The target was an SDR family NAD(P)-dependent oxidoreductase from Klebsiella pneumoniae.

Target sequence: MARVVVITGGGTGIGAACPRLMRAAGDRVFITGRREAPLQAVADETGATALVGDAADGEVWRQRLLPAILDQTGGIDVLICSAGGQSAKADRRE

Starting antibody Fv, numbered sequentially along each chain: VH: QVQLVESGGGVVQPGRSLRLSCAASGFTFSEYNMHWIRQSPGKGLEWVAIIIYKYDLDYYADSVKGRFTISRDNSKNTLYLQMNSLRAEDTAVYYCAKRPTSYSRRRVGDEVWGQGTTVTVSS VL: DIQMTQSPSTLSTSVGDRVTITCRASQSIQNFLAWYQQKPGKAPKLLIYKGSTLESGVPSRFSGSGSGTEFTLTISSLQPDDFATYYCQQRLTGNTFGQGTKLEIK

Structure prediction before any mutation:
């Protein structure tokens, strides 16, 4: 039973550590961030999928990142916002 | 056994509306994202829209955004495309398609396209 | 938008030949590339996804390679059934198809 996990800011800091653990547990992991190089490095190490974009920009999130994820998965189980080490469960609201 | 059959195509004048249907059978329709893709001699293959099976979410190509609406009726195993304000460049064969998703857990051989229905927009 | 450019546009070839078709993306799409085959009057048929994974029922003479911006579809020994038009599609952000490569009998 694989979860779909999205980690914003997943190219650096705590956000970069989580993909390794979650991929080892069998989760389908997407990481987002503004800079391709750090994201791609984490994706290459862990097997996560890198999606370049600033998830804090609501238009980028709703119109580019979210549809890219949902096209492949149909849903998100866990959303982790990597700002200062905080993480959160996926929110099913609109 | 998986089958998708499009219908509702025809010849219409610019500015008019048309509704396409896609009848699905042989799989659990309610558990899959569904797509519309079109093909024209001038533009080739062009993705048009997706409806996400789990949420009330749908997405559109920029060329049709605001004019087309994708919808589904799971009780009838039918996908729809409402096409408003049709333009000459909307002339194409329209296909519906299903793709596997992580939540379906069905993979390999699960991508299926219909045979298409032709829409011609001409004055 | 991510632009997908295929080459060649048309390829004349013979049964038994090794065929290579190239697809270039305007920016990195990682391995989110699919290849389709289409015969006249029919819908496209998925051959390969994630750059190199064969769809079920696709003959092993088909293979895909590449990542990032450049991808290749190879048919190791062309069969009569392989004369068709081939399309690549990126699936990373949105869905963009190449213009196609028509494979013709020489």
């Amino acid at each position: 039973m694989a979860r779909v996990v999205v980690i914003t800011g997943g190219g650096t800091g705590i956000g970069a550590a989580c993909p390794r653990l979650m991929r080892a547990a069998g989760d389908r992991v997407f990481i987002t961030g503004r800079r391709e190089a750090p994201l791609q490095a984490v994706a290459d190490e862990t097997g996560a999928t890198a999606l370049v974009g600033d998830a804090a920009d609501g238009e980028v999130w709703r119109q580019r990142l979210l549809p890219a994820i949902l096209d492949q998965t149909g849903g998100i189980d866990v959303l982790i916002c990597s700002a200062g080490g905080q993480s959160a469960k996926a929110d099913r609201r609109e | 056994q998986v089958q998708l059959v499009e219908s509702g195509g025809g010849v219409v004048q610019p500015g008019r509306s048309l509704r396409l249907s896609c009848a699905a059978s042989g799989f659990t329709f309610s558990e899959y994202n569904m797509h519309w893709i079109r093909q024209s001699p001038g533009k080739g293959l062009e993705w048009v829209a997706i409806i996400i099976y789990k949420y009330d979410l749908d997405y559109y190509a920029d060329s049709v955004k605001g004019r087309f609406t994708i919808s589904r009726d799971n009780s009838k195993n039918t996908l729809y495309l409402q096409m408003n304000s049709l333009r000459a460049e909307d002339t194409a064969v329209y296909y519906c398609a299903k793709r596997p998703t992580s939540y379906s857990r069905r993979r390999v051989g699960d991508e299926v396209w219909g045979q298409g229905t032709t829409v011609t927009v001409s004055s | 938008d991510i632009q997908m450019t295929q080459s060649p546009s048309t390829l004349s070839t013979s049964v038994g030949d090794r065929v290579t078709i190239t697809c270039r993306a305007s920016q990195s799409i990682q391995n989110f590339l699919a290849w389709y085959q289409q015969k006249p009057g029919k819908a496209p048929k998925l051959l390969i996804y994630k750059g190199s994974t064969l769809e079920s029922g696709v003959p092993s003479r088909f293979s895909g390679s590449g990542s990032g911006t450049e991808f290749t579809l190879t048919i190791s020994s062309l069969q009569p059934d392989d004369f068709a038009t081939y399309y690549c599609q990126q699936r990373l952000t949105g869905n963009t198809f190449g213009q196609g490569t028509k494979l013709e009998i020489k």

All structures and binding effects described here were inferred by computation, and none was measured.

## Design 1

Light G94L was predicted to stabilize the complex and became the reference. The CDR-L3 glycine had made no consistent contact, whereas leucine packed against P67 and D71 on a target helix. The backbone of light L92 also gained a hydrogen bond to target Q72. The added nonpolar bulk probably covered surface that glycine had left open.

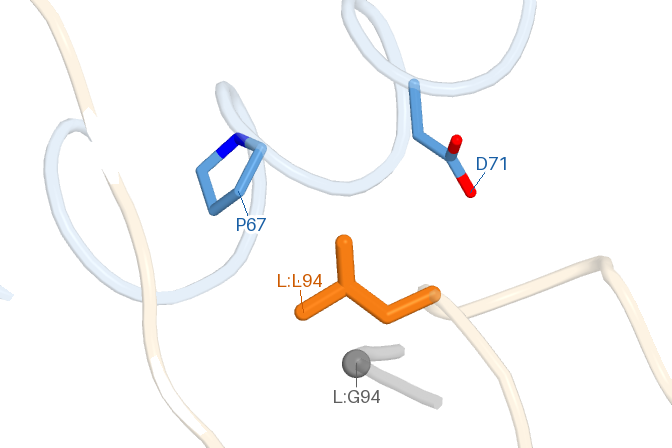
Light G94L beside target P67 and D71, with the old residue in gray, the new in orange and target residues in blue. Only one of the repeated predictions is pictured each time, with dashes for its possible hydrogen bonds; the text follows the consensus of the predictions, so the two can differ.

## Design 2

Heavy S102H left predicted affinity essentially unchanged and was not kept. Serine in CDR-H3 had only grazed target Q72 and T73, and histidine likewise just brushed T73. Heavy R105 gained packing and a salt bridge to target D77, perhaps offset by packing lost at heavy Y55 and Y103.

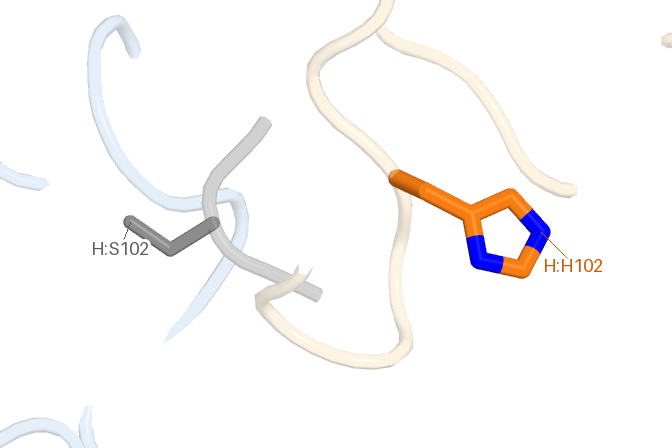
Heavy S102H, with the old binder superposed on the new pose.

## Design 3

The calculation rated heavy H35R level with the reference, which stayed in place. The CDR-H1 histidine had lain at the edge of contact with target D71, while arginine formed a salt bridge and hydrogen-bonded to its backbone. The cost of desolvating the charges may have cancelled the benefit.

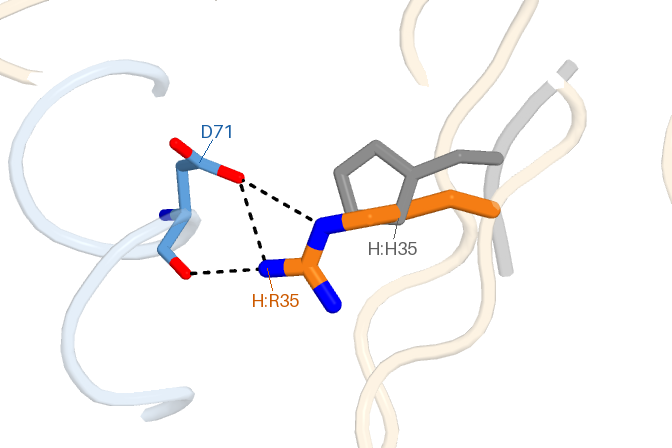
Heavy H35R beside target D71.

## Design 4

Heavy Y59R/Y103V was strongly disfavored by the calculation and was discarded. Heavy Y59 in CDR-H2 had packed against target P67 and hydrogen-bonded to the R62 backbone, and heavy Y103 in CDR-H3 had rested on target V4 and T73. The mutant could not be placed reliably on the target, so its contacts were unknown, and neither mutation could be singled out.

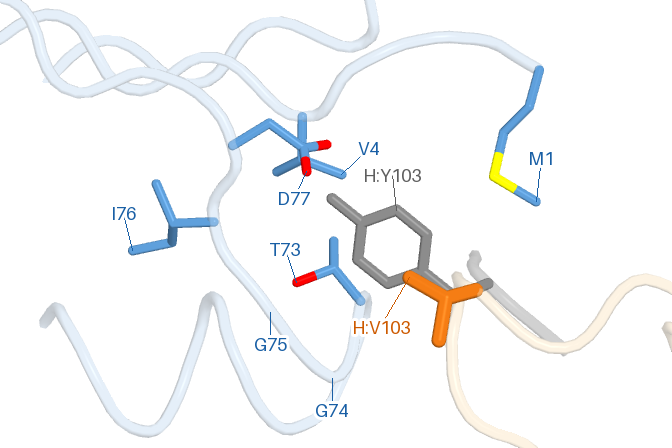
Heavy Y103V with target M1, V4 and T73 to D77.

## Design 5

By the model, heavy T101H was about as likely to bind as the reference, and it was not adopted. The CDR-H3 threonine had skimmed target D71 to G74, where a helix ends. Histidine packed against target T73 and hydrogen-bonded to its backbone, but this closer approach brought no evident advantage.

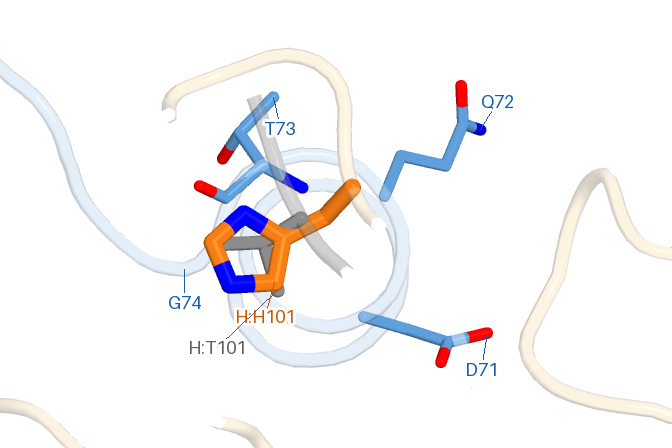
Heavy T101H beside target D71 to G74.

## Design 6

Light L92F was expected to reduce affinity and was dropped. The CDR-L3 leucine had packed against L51 on a target strand, with its backbone hydrogen-bonded to target Q72. Phenylalanine lost both interactions and lay against target R64 instead. Light F32 picked up target L51, but light L94 lost its packing on target D71. The ring apparently fitted the leucine's site poorly and shifted the interface.

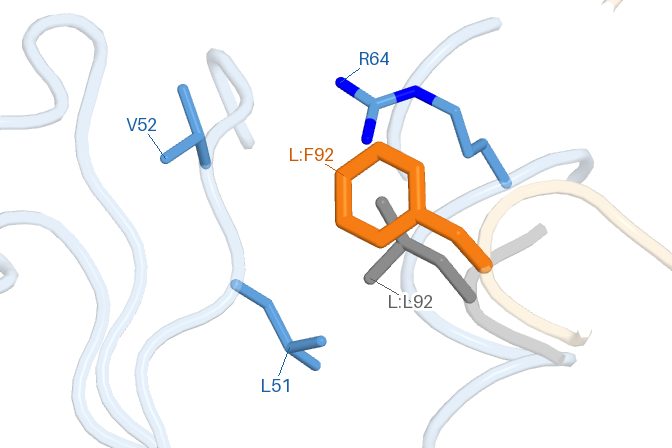
Light L92F with target L51, V52 and R64, the old binder superposed on the new pose.

## Design 7

Heavy Y103D made no appreciable difference to the computed outcome, so tyrosine remained. Aspartate gave up the packing on target V4 and T73 and found no stable partner. The ring therefore seemed dispensable, which pointed toward heavy Y59R, or the combination, as the problem in design 4 without proving it.

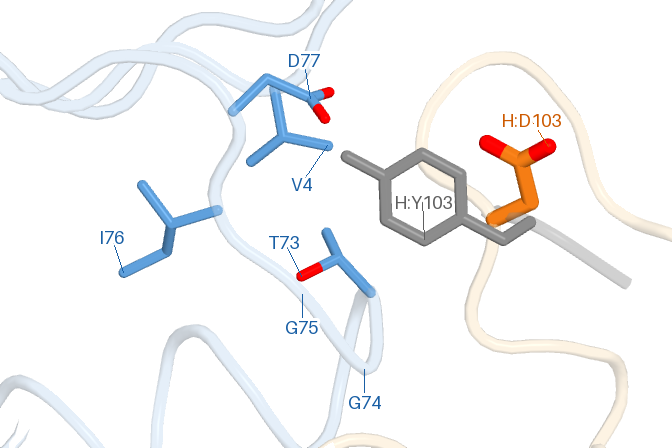
Heavy Y103D with target V4 and T73 to D77.

## Design 8

Light R91T was neutral in the calculation and was not retained. This CDR-L3 arginine had hydrogen-bonded to target Q72 through its backbone, while threonine made only marginal contact. A new bond from the light S28 backbone to target E36 may have compensated.

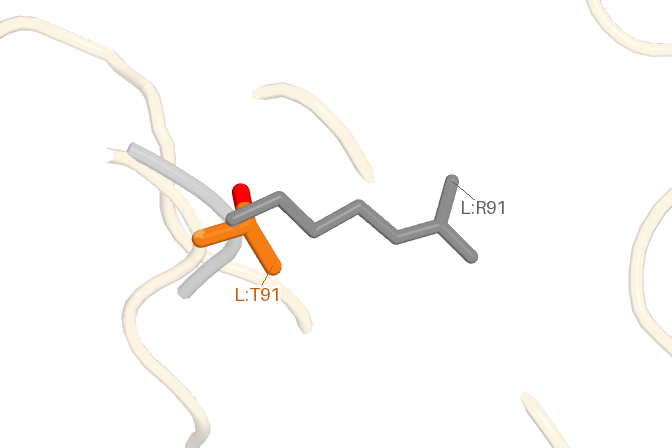
Close-up of light R91T.

## Design 9

Heavy S102D was expected to enhance affinity and joined light G94L in the reference. Where serine had scarcely reached the target, aspartate formed a salt bridge with target R28, packed against R28 and T73, and made a main-chain hydrogen bond with Q72. Heavy T101 also gained packing on target Q72. Since histidine had offered no gain here, pairing a negative charge with the arginine was the likely benefit.

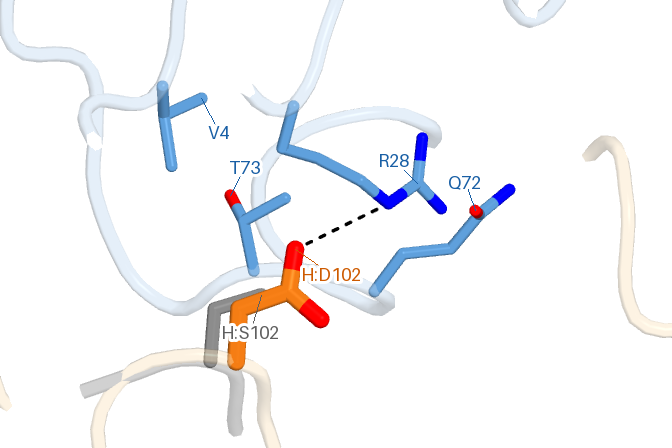
Heavy S102D with target V4, R28, Q72 and T73.

## Design 10

Heavy Y103R was indistinguishable from the new reference by the score and was set aside. Tyrosine now packed against target V4, G74, G75 and D77 and hydrogen-bonded to D77. Arginine kept the glycine contacts, formed a salt bridge with target D77 and made a main-chain bond with T73, while heavy Y55 lost its bond to the target I76 backbone. With either charge tolerated, the position appeared permissive.

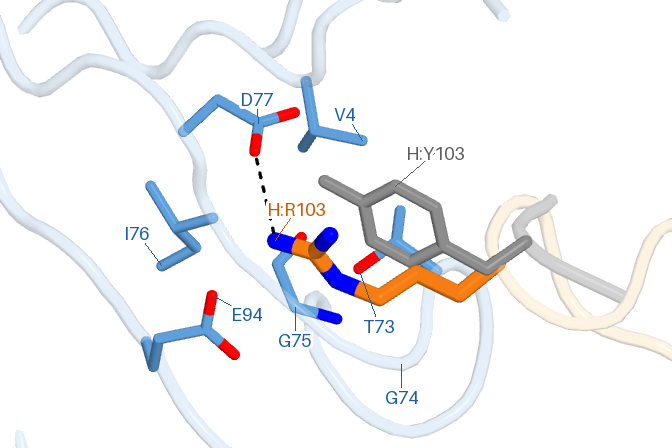
Heavy Y103R with target V4, T73 to D77 and E94.

## Design 11

The model found heavy D102G less likely to bind, and aspartate was retained. Glycine lost the salt bridge to target R28, the packing and the main-chain bond with Q72, leaving only glancing contact with T73 and G74. Neighboring heavy T101 and Y103 also lost contacts, suggesting that aspartate helped hold CDR-H3 against the target.

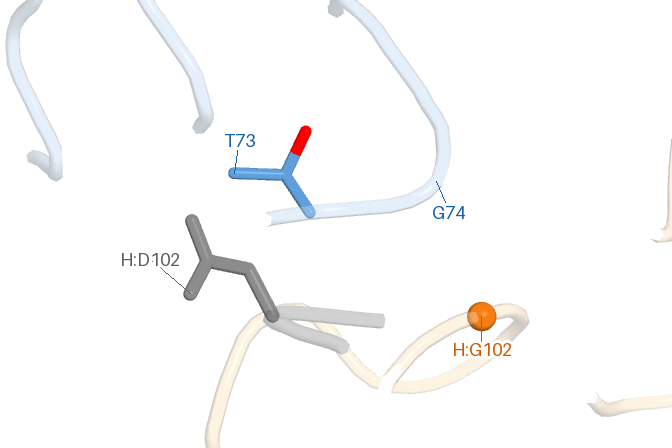
Heavy D102G with target T73 and G74, the old binder superposed on the new pose.

## Design 12

Light S28E/F32L had little net effect on predicted affinity and was not carried forward. In CDR-L1, glutamate packed against target Q40, which serine had hardly reached, and light Q30 gained a hydrogen bond to the same residue. Leucine largely gave up the phenylalanine's packing on target T49 and Q72. Gains and losses may have balanced, but the mutations were not tested separately.

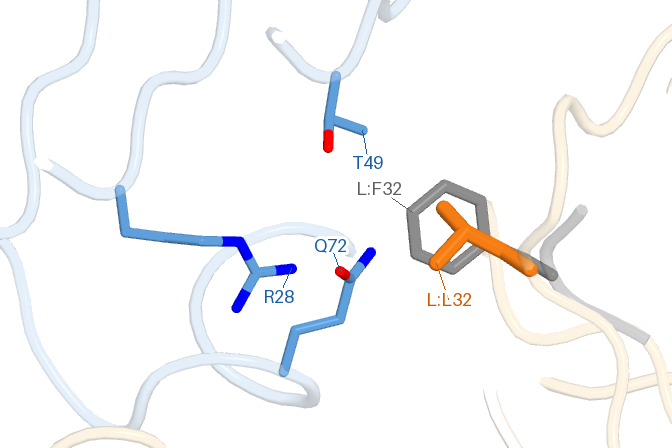
Light F32L with target R28, T49 and Q72.

## Design 13

Light L94N was predicted to destabilize the complex substantially and was rejected. Asparagine kept none of the leucine's packing on target P67 and D71, and the bond from the light L92 backbone to target Q72 disappeared. This reversed the contacts gained in design 1. As asparagine is close to leucine in size, the site probably needed nonpolar character as well as bulk.

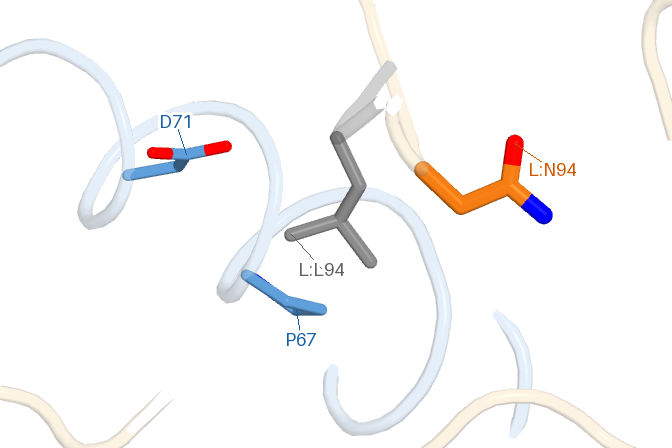
Light L94N beside target P67 and D71.

## Design 14

Heavy T101F/light S28R was superior by the score and became the reference. Threonine had by now packed against target Q72, T73 and G74, and phenylalanine kept the latter two. The arginine packed against target Q40, which serine had only brushed. New hydrogen bonds linked heavy Y59 to the target R62 backbone, the heavy D102 backbone to target R28, and heavy Y103 to the target T73 backbone, although heavy D102 and Y103 lost some packing. Either mutation, or both, could have supplied the gain.

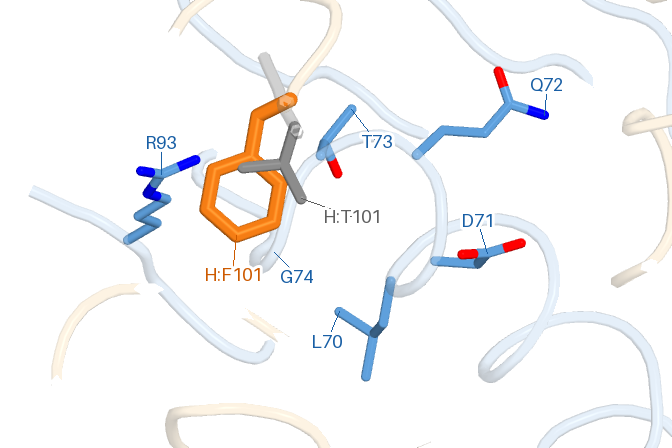
Heavy T101F with target L70 to G74 and R93.

## Design 15

Heavy Y53F/light L92V was inferior by the score, and the reference stood. In CDR-H2, phenylalanine packed against target G74 just as tyrosine had. The shorter valine barely reached target L51 and lost the backbone bond to Q72, and the salt bridge from heavy D102 to target R28 also broke. The lost contacts, together with design 6, made valine the likelier cause, though it was not isolated.

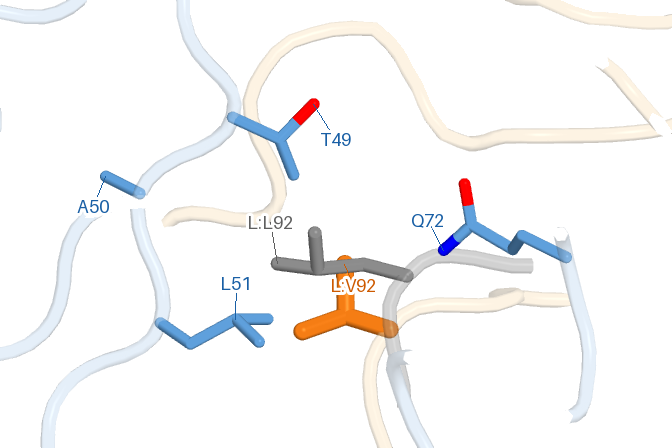
Light L92V with target T49, A50, L51 and Q72.

## Design 16

Heavy R105D was neither favored nor disfavored by the calculation and was not kept. The CDR-H3 arginine had only skirted target R23, A24 and G26, and aspartate made no lasting contact. Charge apparently mattered little at this peripheral position.

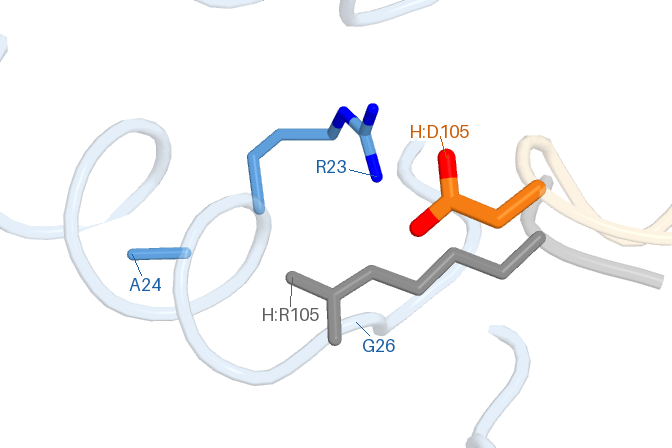
Heavy R105D with target R23, A24 and G26.

## Final design and target preferences

Design 14 was the best overall, carrying heavy T101F/S102D and light S28R/G94L. It was predicted to bind far better than the starting antibody, with a confidently modelled interface.

Final sequence: VH: QVQLVESGGGVVQPGRSLRLSCAASGFTFSEYNMHWIRQSPGKGLEWVAIIIYKYDLDYYADSVKGRFTISRDNSKNTLYLQMNSLRAEDTAVYYCAKRPFDYSRRRVGDEVWGQGTTVTVSS VL: DIQMTQSPSTLSTSVGDRVTITCRASQRIQNFLAWYQQKPGKAPKLLIYKGSTLESGVPSRFSGSGSGTEFTLTISSLQPDDFATYYCQQRLTLNTFGQGTKLEIK

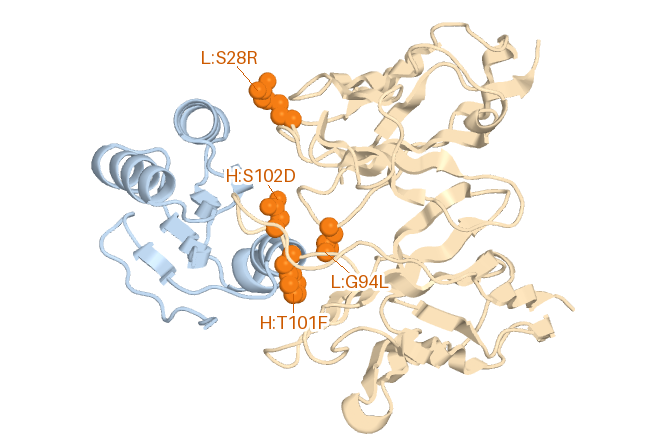
The final complex, with the target in pale blue, the binder in pale orange and the side chains changed from the start as orange spheres.

The modelled interface centered on target P67 to G75, the end of a helix and the following loop, flanked by strand residues R28 and L51. The predictions most clearly favored a nonpolar leucine at light 94 against target P67 and D71, and an acidic aspartate at heavy 102 against target R28. They also favored keeping leucine at light 92, against target L51. Heavy F101 over target T73 and G74 and light R28 against target Q40 were supported only as a pair. Heavy N33, I50, I52 and Y55 also contacted the central stretch but were never varied.

The predictions argued against glycine or asparagine at light 94, glycine at heavy 102 and phenylalanine at light 92. Valine at light 92 and replacement of heavy Y59 were suspect on the evidence of double mutants only. Heavy 103 and 105 tolerated either charge, and new salt bridges to target D71 or D77 brought no computed gain, so a charge pair was not sufficient in itself.